# Reshaping a nanobody against a Klebsiella DUF3304 protein

A cysteine sits between two glycines in a loop of the DUF3304 domain-containing protein from Klebsiella. With no side chains on its immediate neighbors, it is a distinctive landmark in a site built mostly from loops. Our binder is a nanobody, and each step tries changes on the running best. Every structure and binding effect here comes from computation, not measurement.

The target, possibly one domain of the full protein: DGMSGADLNLYNHGPDAIVSVQANGYGGPGANSSGGGGGFCCVMVPDVWRPGLTAKITWTSDPNAWIDPKHIPDDHASHYQRHGPITVPIERWEKGQGCGFDVHIFPCDKVRIVRSCIPPGQPGYPVPQSPPDWKQRAQKILIK

The starting nanobody: EVQLVESGGGLVQAGGSLRLSCVASGISIRKRSLAWYRQPPGNERDWVATIGKELEFYADSVKGRFTVSRDNAKNTLYLQMNSLEPEDTATYYCWDRRSHIWGQGTLVTVSS

Structure prediction before any mutation:
């Protein structure tokens, strides 16, 4: 049945650190503000896009910390804020562009999910341009 | 343990060619999304090319000059660089999207 595992990546456009994300129950990485990349394998996704594809997204933020995504404290949580679950459409990707599963989180709990073999910041990437690499500080991104 | 080792960098005159290799161990590169990035001196890493299962994708600055490919039997990713220009001078890295592992890099210097 045309399903494959995709690397779950997180890109954080908001001001707070994100300590963890899940898509359909599959765990993914954290990301500091303006940070991202570094995926966890794997969320199961159809090989071919079709209308109505969604994923349930949950995440936990930490408004008081700048964290190393590889060394997130495992249970220190009294200031953590939980978000979701929210059902988010998986945006259409062109055939052959299914290299990852990119969850973009913006202020006010706005979330976009895209798949692309082209990285953020390059022409053709579906999410509007931030600074040229994923480690630069987030810019406000108009979500409409 | 995932390791990526780049080789093939060196000094080349403008207009010349080089072929870079990235040998992977601890993973199979078959059907895996891998990429080449480069870091010019004093600058951030820039994306160069991505190889997916069936298609390759290139930054506008290298389109038509660079070709990414893989040899599954040798577990090796290649970057063929033609028509090199001085602005191609950089340390070139291969990158595995799944593990977020980078190689150590190989320096390419293009002289006029």
């Amino acid at each position: 049945d045309g399903m494959s595992g995709a690397d779950l990546n997180l890109y954080n456009h908001g001001p707070d650190a994100i300590v963890s994300v899940q898509a359909n129950g599959y765990g993914g990485p954290g990301a500091n503000s303006s940070g991202g990349g570094g995926g966890f394998c794997c969320v199961m996704v159809p090989d071919v896009w079709r209308p109505g594809l969604t994923a349930k997204i949950t995440w936990t933020s930490d408004p008081n910390a700048w964290i190393d995504p590889k060394h997130i404290p495992d249970d220190h949580a009294s200031h953590y804020q939980r978000h979701g679950p929210i059902t988010v459409p998986i945006e259409r990707w062109e055939k052959g562009q299914g290299c990852g599963f990119d969850v973009h989180i913006f202020p006010c709990d706005k979330v976009r999910i895209v798949r692309s073999c082209i990285p953020p910041g390059q022409p053709g990437y579906p999410v509007p341009q931030s600074p040229p690499d994923w480690k630069q500080r987030a810019q406000k991104i108009l979500i409409k | 343990e995932v390791q990526l080792v780049e080789s093939g960098g060196g000094l080349v005159q403008a207009g010349g060619s080089l072929r870079l290799s990235c040998v992977a161990s601890g993973i199979s590169i078959r059907k895996r999304s891998l990429a080449w990035y480069r870091q010019p001196p004093g600058n951030e890493r820039d994306w160069v090319a991505t190889i997916g299962k069936e298609l390759e994708f290139y930054a506008d600055s290298v389109k038509g000059r660079f070709t990414v490919s893989r040899d599954n039997a040798k577990n090796t990713l290649y970057l063929q660089m033609n028509s090199l220009e001085p602005e191609d001078t950089a340390t070139y890295y291969c990158w595995d999207r799944r593990s977020h592992i980078w190689g150590q890099g190989t320096l390419v210097t293009v002289s006029s």

Numbering runs sequentially along each chain, without an antibody scheme.

That cysteine is the target's Cys99, and the binder's Ser33 (CDR1) and Arg97 (CDR3) both start against it. From CDR2, Thr50, Leu55 and Phe57 meet the target around Gly96, Gln97, Cys117 and Ile118. The binder's framework Trp47 covers the target's Ile118, Pro119 and Gln122.

## Step 1: Arg98Val

As a result of Arg98Val, a great deal of predicted affinity is gained. This CDR3 position rests against the target's Cys41 with either side chain, while the neighboring binder residue, Arg97, gains a salt bridge to the target's Asp7. The compact valine may let the loop settle differently in this setting. The variant becomes the running best.

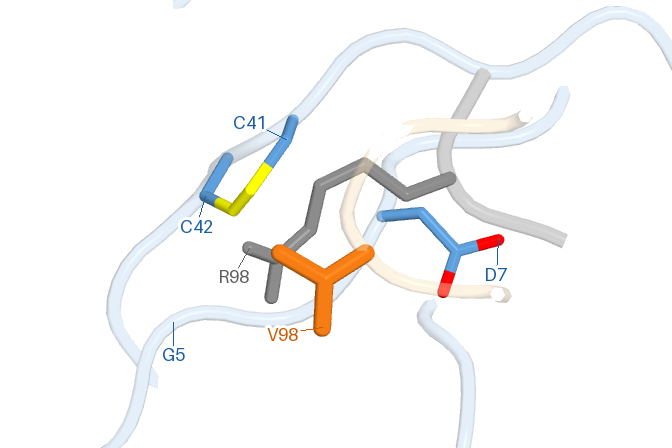
Arg98Val near the target's Asp7, Cys41 and Cys42, with the old side chain gray, the new one orange and target residues blue. In every panel, a dashed line is a polar contact in that particular model; the discussion ignores those that don't recur across predictions.

## Step 2: Thr50Tyr

Put simply, Thr50Tyr makes the modeled binder stick far less tightly. The CDR2 threonine hydrogen-bonds to the backbone of the target's Cys117, whereas the tyrosine variant has no reliable placement. Tyrosine also has a hydroxyl, but at the end of a bulky ring, probably too far out to make the same bond. Thr50 stays.

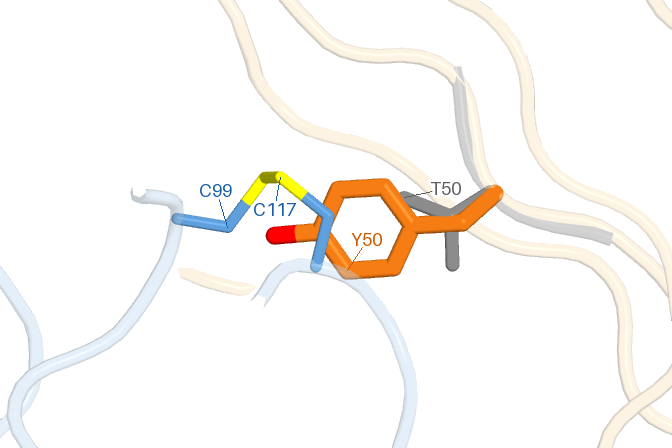
Thr50Tyr, overlaid on the earlier pose, with the target's Cys99 and Cys117.

## Step 3: Thr50Val, Leu55Gly and Ala59Trp

It seems that Thr50Val, Leu55Gly and Ala59Trp together are highly unfavorable to predicted binding. Valine mimics threonine's shape but lacks the hydroxyl for bonding to the target's Cys117. Glycine removes the side chain that lay against the target's Gly96, and tryptophan adds bulk where alanine only grazed its Gln122. The variant's pose is uncertain, and any of the three could be responsible. None is kept.

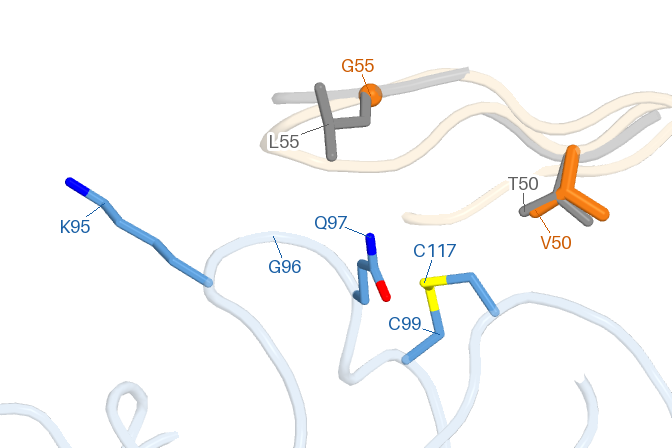
Thr50Val and Leu55Gly, overlaid on the earlier pose, near the target's Gly96 and Cys117.

## Step 4: Thr50Tyr and Leu55Val

With Thr50Tyr and Leu55Val in place, the binder is predicted to fall far short of the running best. Valine has less reach than leucine toward the target's Gly96, but no dependable pose shows whether that matters. Tyr50 was already costly alone, so all we learn is that valine does not rescue it. Both are dropped.

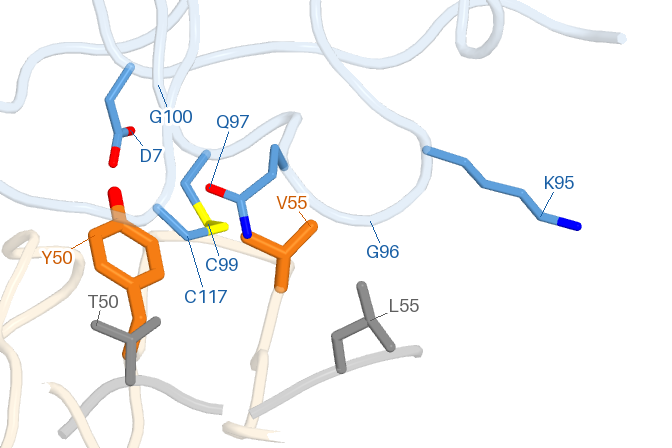
Thr50Tyr and Leu55Val with the target's Gly96, Cys99 and Cys117.

## Step 5: Phe57Gln and Arg97His

When Phe57Gln and Arg97His are modeled, the complex is severely destabilized, and its geometry becomes unclear. In the running best, Phe57 lies across the target's Gln97, Cys117 and Ile118, while Arg97 touches Cys99 and Gly100 and pairs with Asp7. Glutamine gives up the aromatic face, and histidine is short and usually uncharged. Either loss could matter, and both original residues remain.

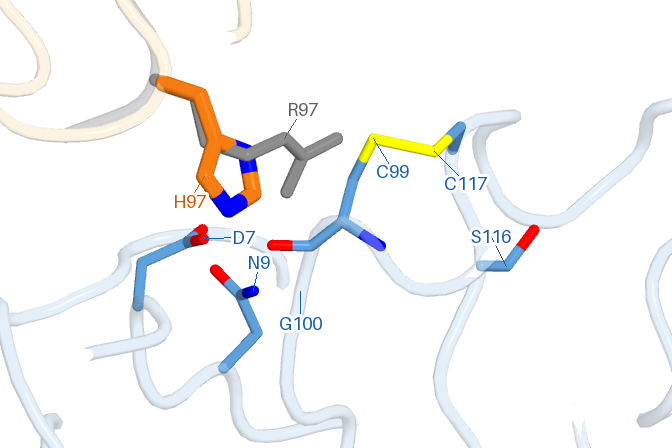
Arg97His, overlaid on the earlier pose, near the target's Asp7, Cys99 and Gly100.

## Step 6: Gly52Asn

So, the Gly52Asn variant versus the running best: the variant is expected to bind much more weakly. This CDR2 glycine only brushes the target's Cys99, and the asparagine variant cannot be placed with confidence. So faint a contact does not explain the drop. The running best keeps Gly52.

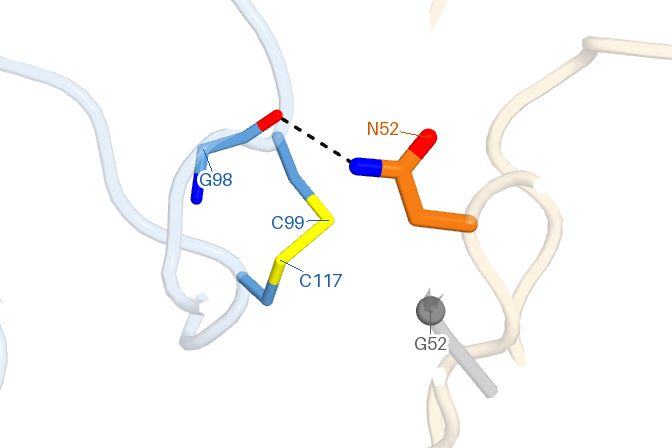
Gly52Asn beside the target's Gly98, Cys99 and Cys117.

## Step 7: Ala59His and Arg97Ile

As a result of Ala59His and Arg97Ile, much of the predicted affinity is lost. Ala59 hardly reaches the target's Gln122, whereas Arg97 holds a salt bridge to its Asp7, which isoleucine cannot form. That makes the lost charge the likelier cause, though the pair is untested separately and yields no trustworthy pose. Neither carries forward.

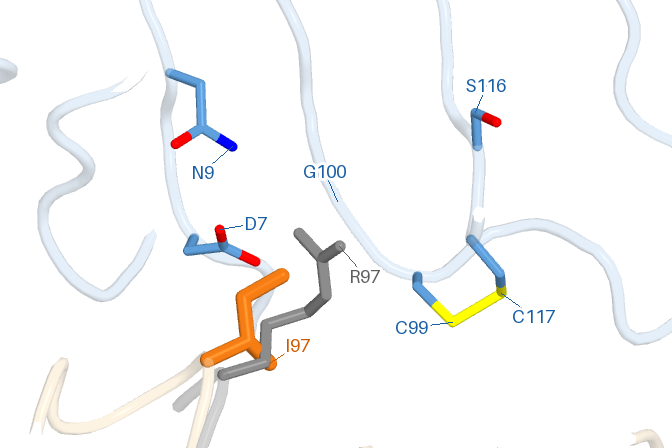
Arg97Ile, overlaid on the earlier pose, near the target's Asp7 and Cys99.

## Step 8: Leu55Gln and Arg97Tyr

Put simply, Leu55Gln with Arg97Tyr gives a far looser predicted grip. Glutamine puts a polar amide where leucine met the target's Gly96. Tyrosine can donate a hydrogen bond but offers the target's Asp7 no opposite charge. With the arrangement unresolved, we cannot divide the cost, and both are discarded.

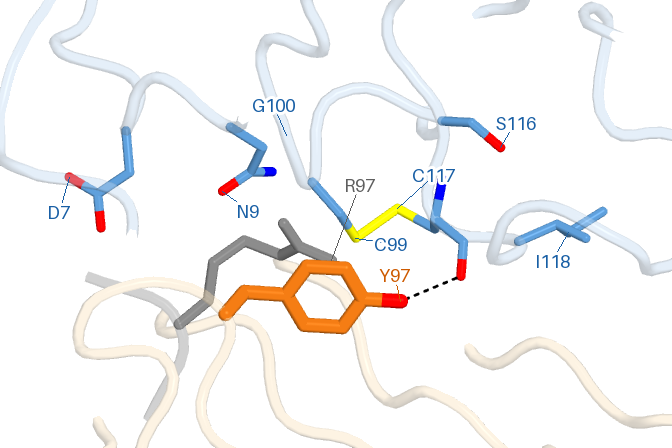
Arg97Tyr among the target's Asp7, Cys99 and Ser116.

## Step 9: Leu55Phe

It seems that Leu55Phe, placed in the running best, is strongly unfavorable to modeled binding. Leucine rests on the target's Gly96, and a flat ring could in principle suit such exposed backbone. Yet the variant finds no convincing pose, and the contacts do not say why. Leu55 remains.

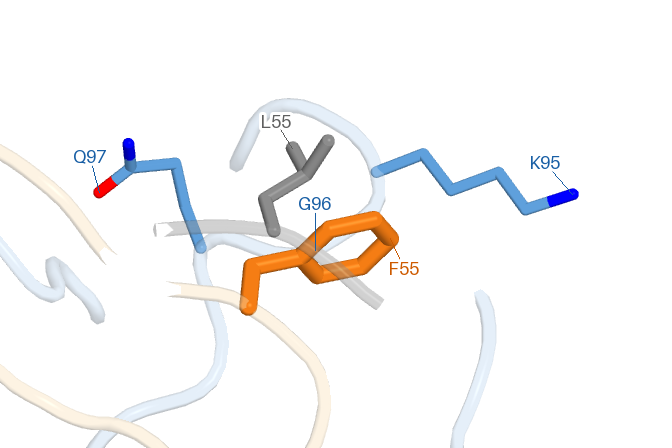
Leu55Phe next to the target's Lys95, Gly96 and Gln97.

## Step 10: Leu55Asp and Arg97Leu

With Leu55Asp and Arg97Leu in place, the modeled binder greatly underperforms the running best. Aspartate brings a charge, which is costly to bury, to the nonpolar contact with the target's Gly96. Leucine removes the charge that paired with its Asp7. Both are plausible liabilities, but there is no firm pose to check, and the pair is set aside.

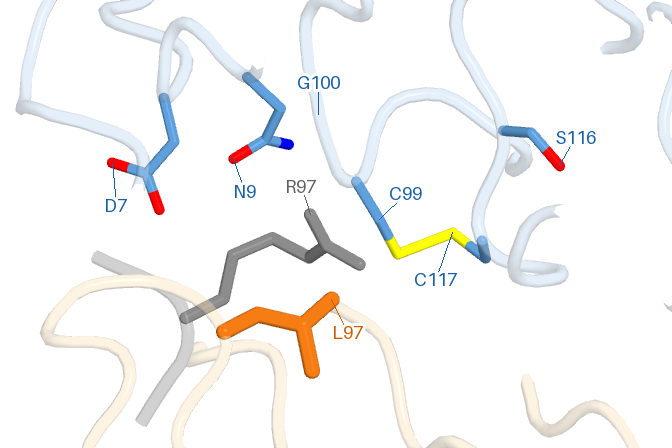
Arg97Leu near the target's Asp7, Cys99 and Gly100.

## Step 11: Gly52Leu and Phe57Leu

When Gly52Leu and Phe57Leu are modeled, the complex loses much of its stability and has no clear orientation. Position 52 gains a branched side chain where glycine skimmed the target's Cys99. Position 57 stays hydrophobic but loses the ring that spanned the target's Gln97, Cys117 and Ile118. Shape may matter as much as oiliness, although neither change is isolated. The running best stands.

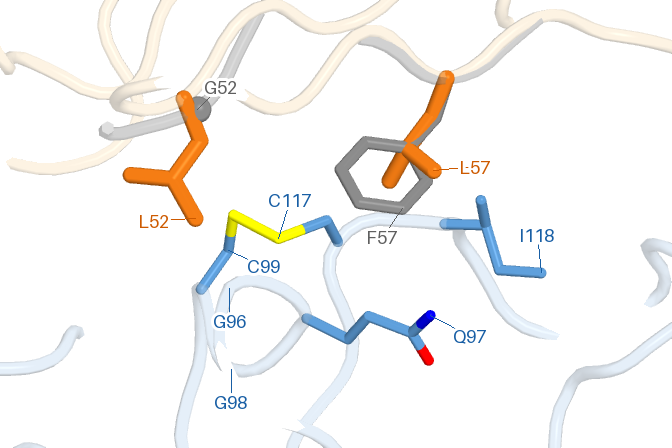
Gly52Leu and Phe57Leu, overlaid on the earlier pose, near the target's Cys99, Cys117 and Ile118.

## Step 12: Leu55Ala, Phe57Trp and Arg97Tyr

Set against the running best, the variant with Leu55Ala, Phe57Trp and Arg97Tyr is predicted to bind far more weakly. Alanine shortens the side chain facing the target's Gly96, tryptophan enlarges the ring over its Ile118, and tyrosine forfeits the salt bridge to its Asp7. With three contacts altered and the pose in doubt, we learn little about tryptophan itself. All three are dropped.

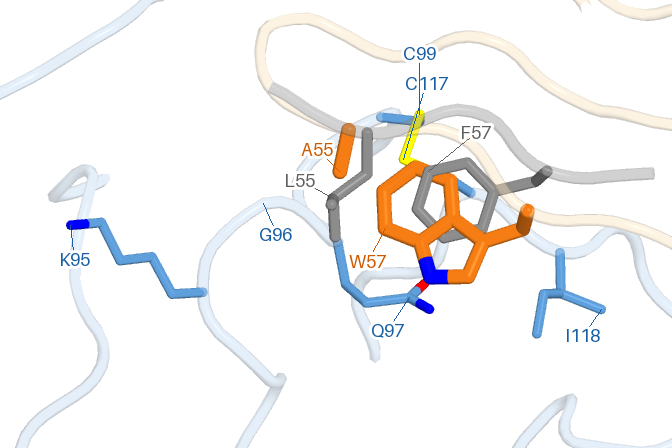
Leu55Ala and Phe57Trp with the target's Gly96, Gln97 and Ile118.

## Step 13: Lys53Arg and Arg97Asn

As a result of Lys53Arg and Arg97Asn, predicted affinity falls sharply, and no credible pose emerges. Lys53 in CDR2 hydrogen-bonds to the target's Ser4 and forms a salt bridge with its Asp47, and arginine at least preserves that charge. Asparagine has neither the charge nor the length Arg97 uses to engage the target's Asp7, making it the stronger suspect. Neither change is retained.

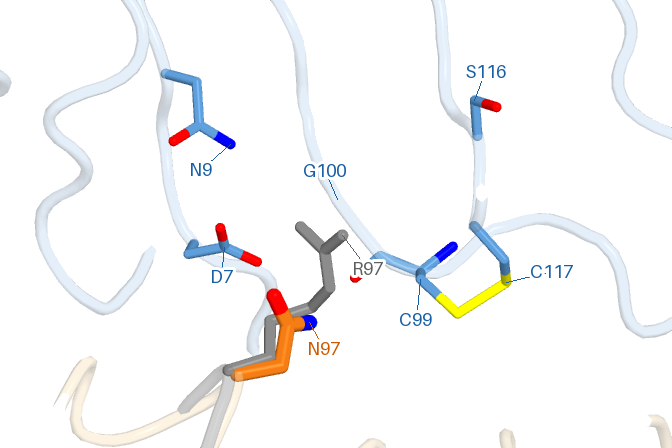
Arg97Asn, overlaid on the earlier pose, near the target's Asp7 and Cys99.

## Step 14: Phe57Tyr and Val98Phe

Put simply, Phe57Tyr and Val98Phe leave the binder sticking much less tightly in the prediction. Tyrosine adds a hydroxyl to the ring lying on the target's Gln97, Cys117 and Ile118, while phenylalanine puts a rigid ring where valine met its Cys41. Either might fit poorly, but the placement is too uncertain to tell. Both are left behind.

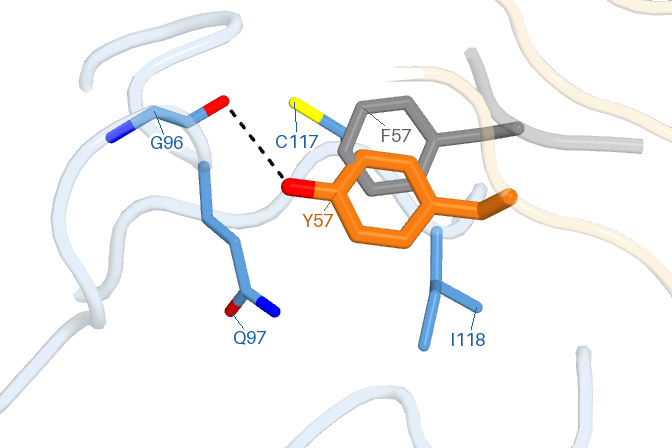
Phe57Tyr beside the target's Gln97, Cys117 and Ile118.

## Step 15: Ser33Ala and Ser99Thr

It seems that Ser33Ala and Ser99Thr together are favorable to predicted binding. Alanine keeps serine's contact with the target's Cys99, and shedding the hydroxyl may suit that fairly nonpolar neighbor. The binder's own position 99, in CDR3, has no lasting target contact either way. Meanwhile, Arg97 adds a salt bridge to the target's Asp102 and a hydrogen bond to its Ser116 backbone. The credit belongs to the pair, which joins the running best.

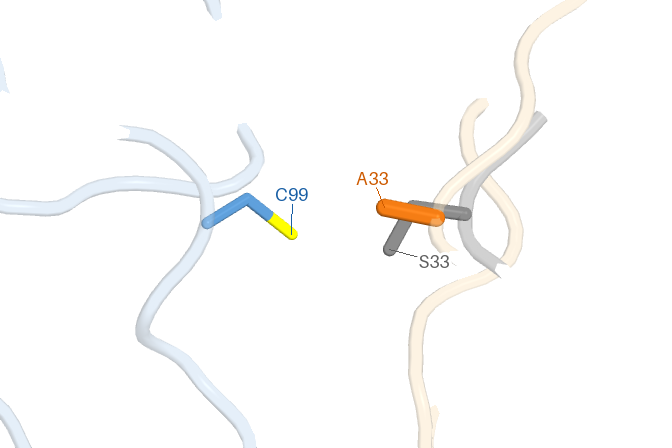
Ser33Ala against the target's Cys99.

## Step 16: Leu55Phe

With Leu55Phe in place, the binder is predicted to trail the updated running best by a wide margin. Leucine's contact with the target's Gly96 again gives way to an unresolved pose. Ala33 and Thr99 are evidently not enough to accommodate the ring, so leucine stays.

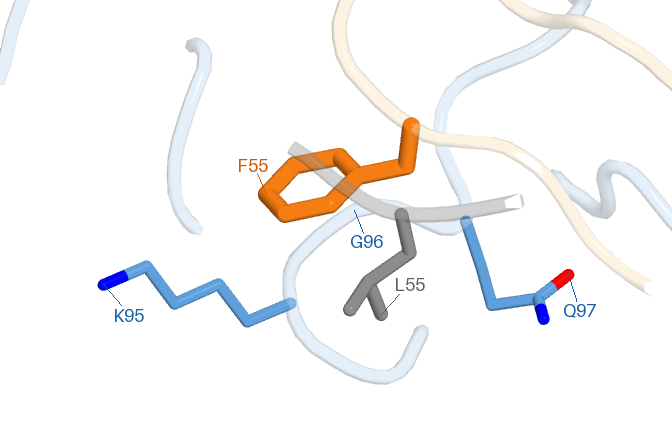
Leu55Phe with the target's Lys95, Gly96 and Gln97.

## Step 17: Ala33Met, Phe57Asp and Arg97Lys

When Ala33Met, Phe57Asp and Arg97Lys are modeled, the complex is heavily destabilized and cannot be reliably positioned. Methionine may crowd the target's Cys99, and aspartate puts a charge beside its oily Ile118. Lysine stays positive but lacks the broad, forked tip that helps arginine engage the target's Asp7, Asp102 and Ser116 at once. The effects cannot be separated, and none of the changes is kept.

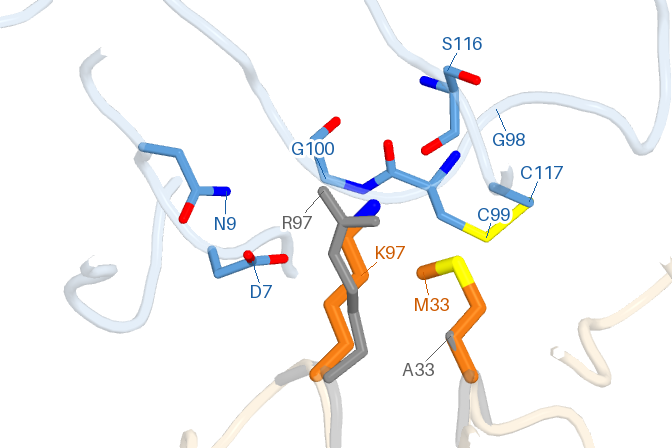
Ala33Met and Arg97Lys, overlaid on the earlier pose, near the target's Asp7, Cys99 and Ser116.

## Step 18: Gly52Asn, Leu55Phe and Val98Arg

So, the variant with Gly52Asn, Leu55Phe and Val98Arg versus the running best: the variant is predicted to bind tighter. Where glycine had no stable contact, Asn52 hydrogen-bonds to the target's Gly96 backbone and nestles against Cys99 and Cys117. Phe55 covers the target's Lys95 as well as Gly96, and Arg98 reaches its Cys42 as well as Cys41. The binder's Thr50 and Phe57 also gain packing, against Cys117 and Gly96 respectively.

Asn52 and Phe55 each fared badly alone, and Arg98 reverses an earlier gain. Perhaps the asparagine holds the target loop where the ring can meet it, but no variant tests that pair by itself. All three are carried forward.

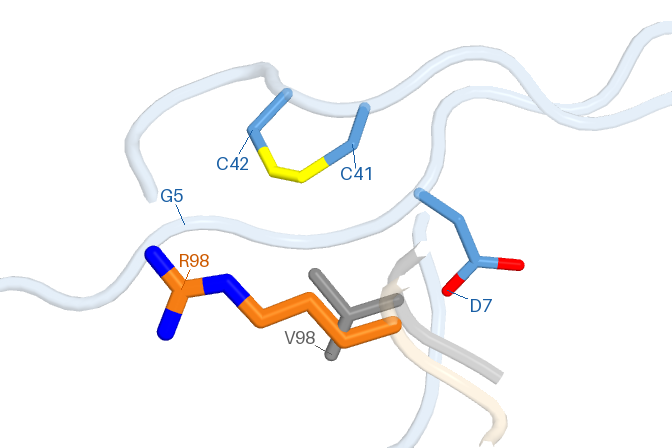
Val98Arg near the target's Asp7, Cys41 and Cys42.

## The resulting design

The overall best carries Ser33Ala, Gly52Asn, Leu55Phe and Ser99Thr, with position 98 back at arginine. Its modeled interface is confident, and its predicted binding is far better than the start's.

Its sequence: EVQLVESGGGLVQAGGSLRLSCVASGISIRKRALAWYRQPPGNERDWVATINKEFEFYADSVKGRFTVSRDNAKNTLYLQMNSLEPEDTATYYCWDRRTHIWGQGTLVTVSS

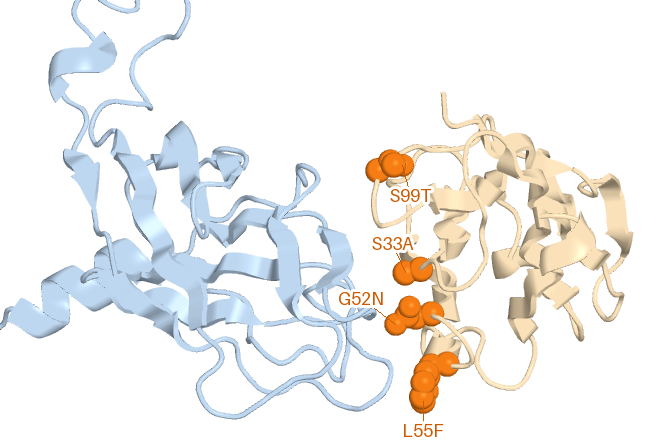
The final complex, with the target pale blue, the binder pale orange and side chains that differ from the start as orange spheres.

## What this target wants

The predictions favor a binder that surrounds the target's Cys99 and Cys117 and hydrogen-bonds to the nearby backbone. That means a small side chain at binder position 33, threonine at 50, and arginine at 97 to pair with the target's Asp7 and Asp102. Phe57 and Trp47 provide aromatic cover around the target's Ile118, while the binder's His100 hydrogen-bonds to Asp7 and the Gly39 backbone.

They disfavor tyrosine at 50 and every variant that replaces Phe57 or Arg97, though those two are never changed alone. Trp47 and His100 go untested.

Positions 52, 55 and 98 depend on their company. Glycine, leucine and valine make one favorable set, and asparagine, phenylalanine and arginine are predicted to do better still. The predictions favor adopting that trio together and avoiding Asn52 or Phe55 as a lone change.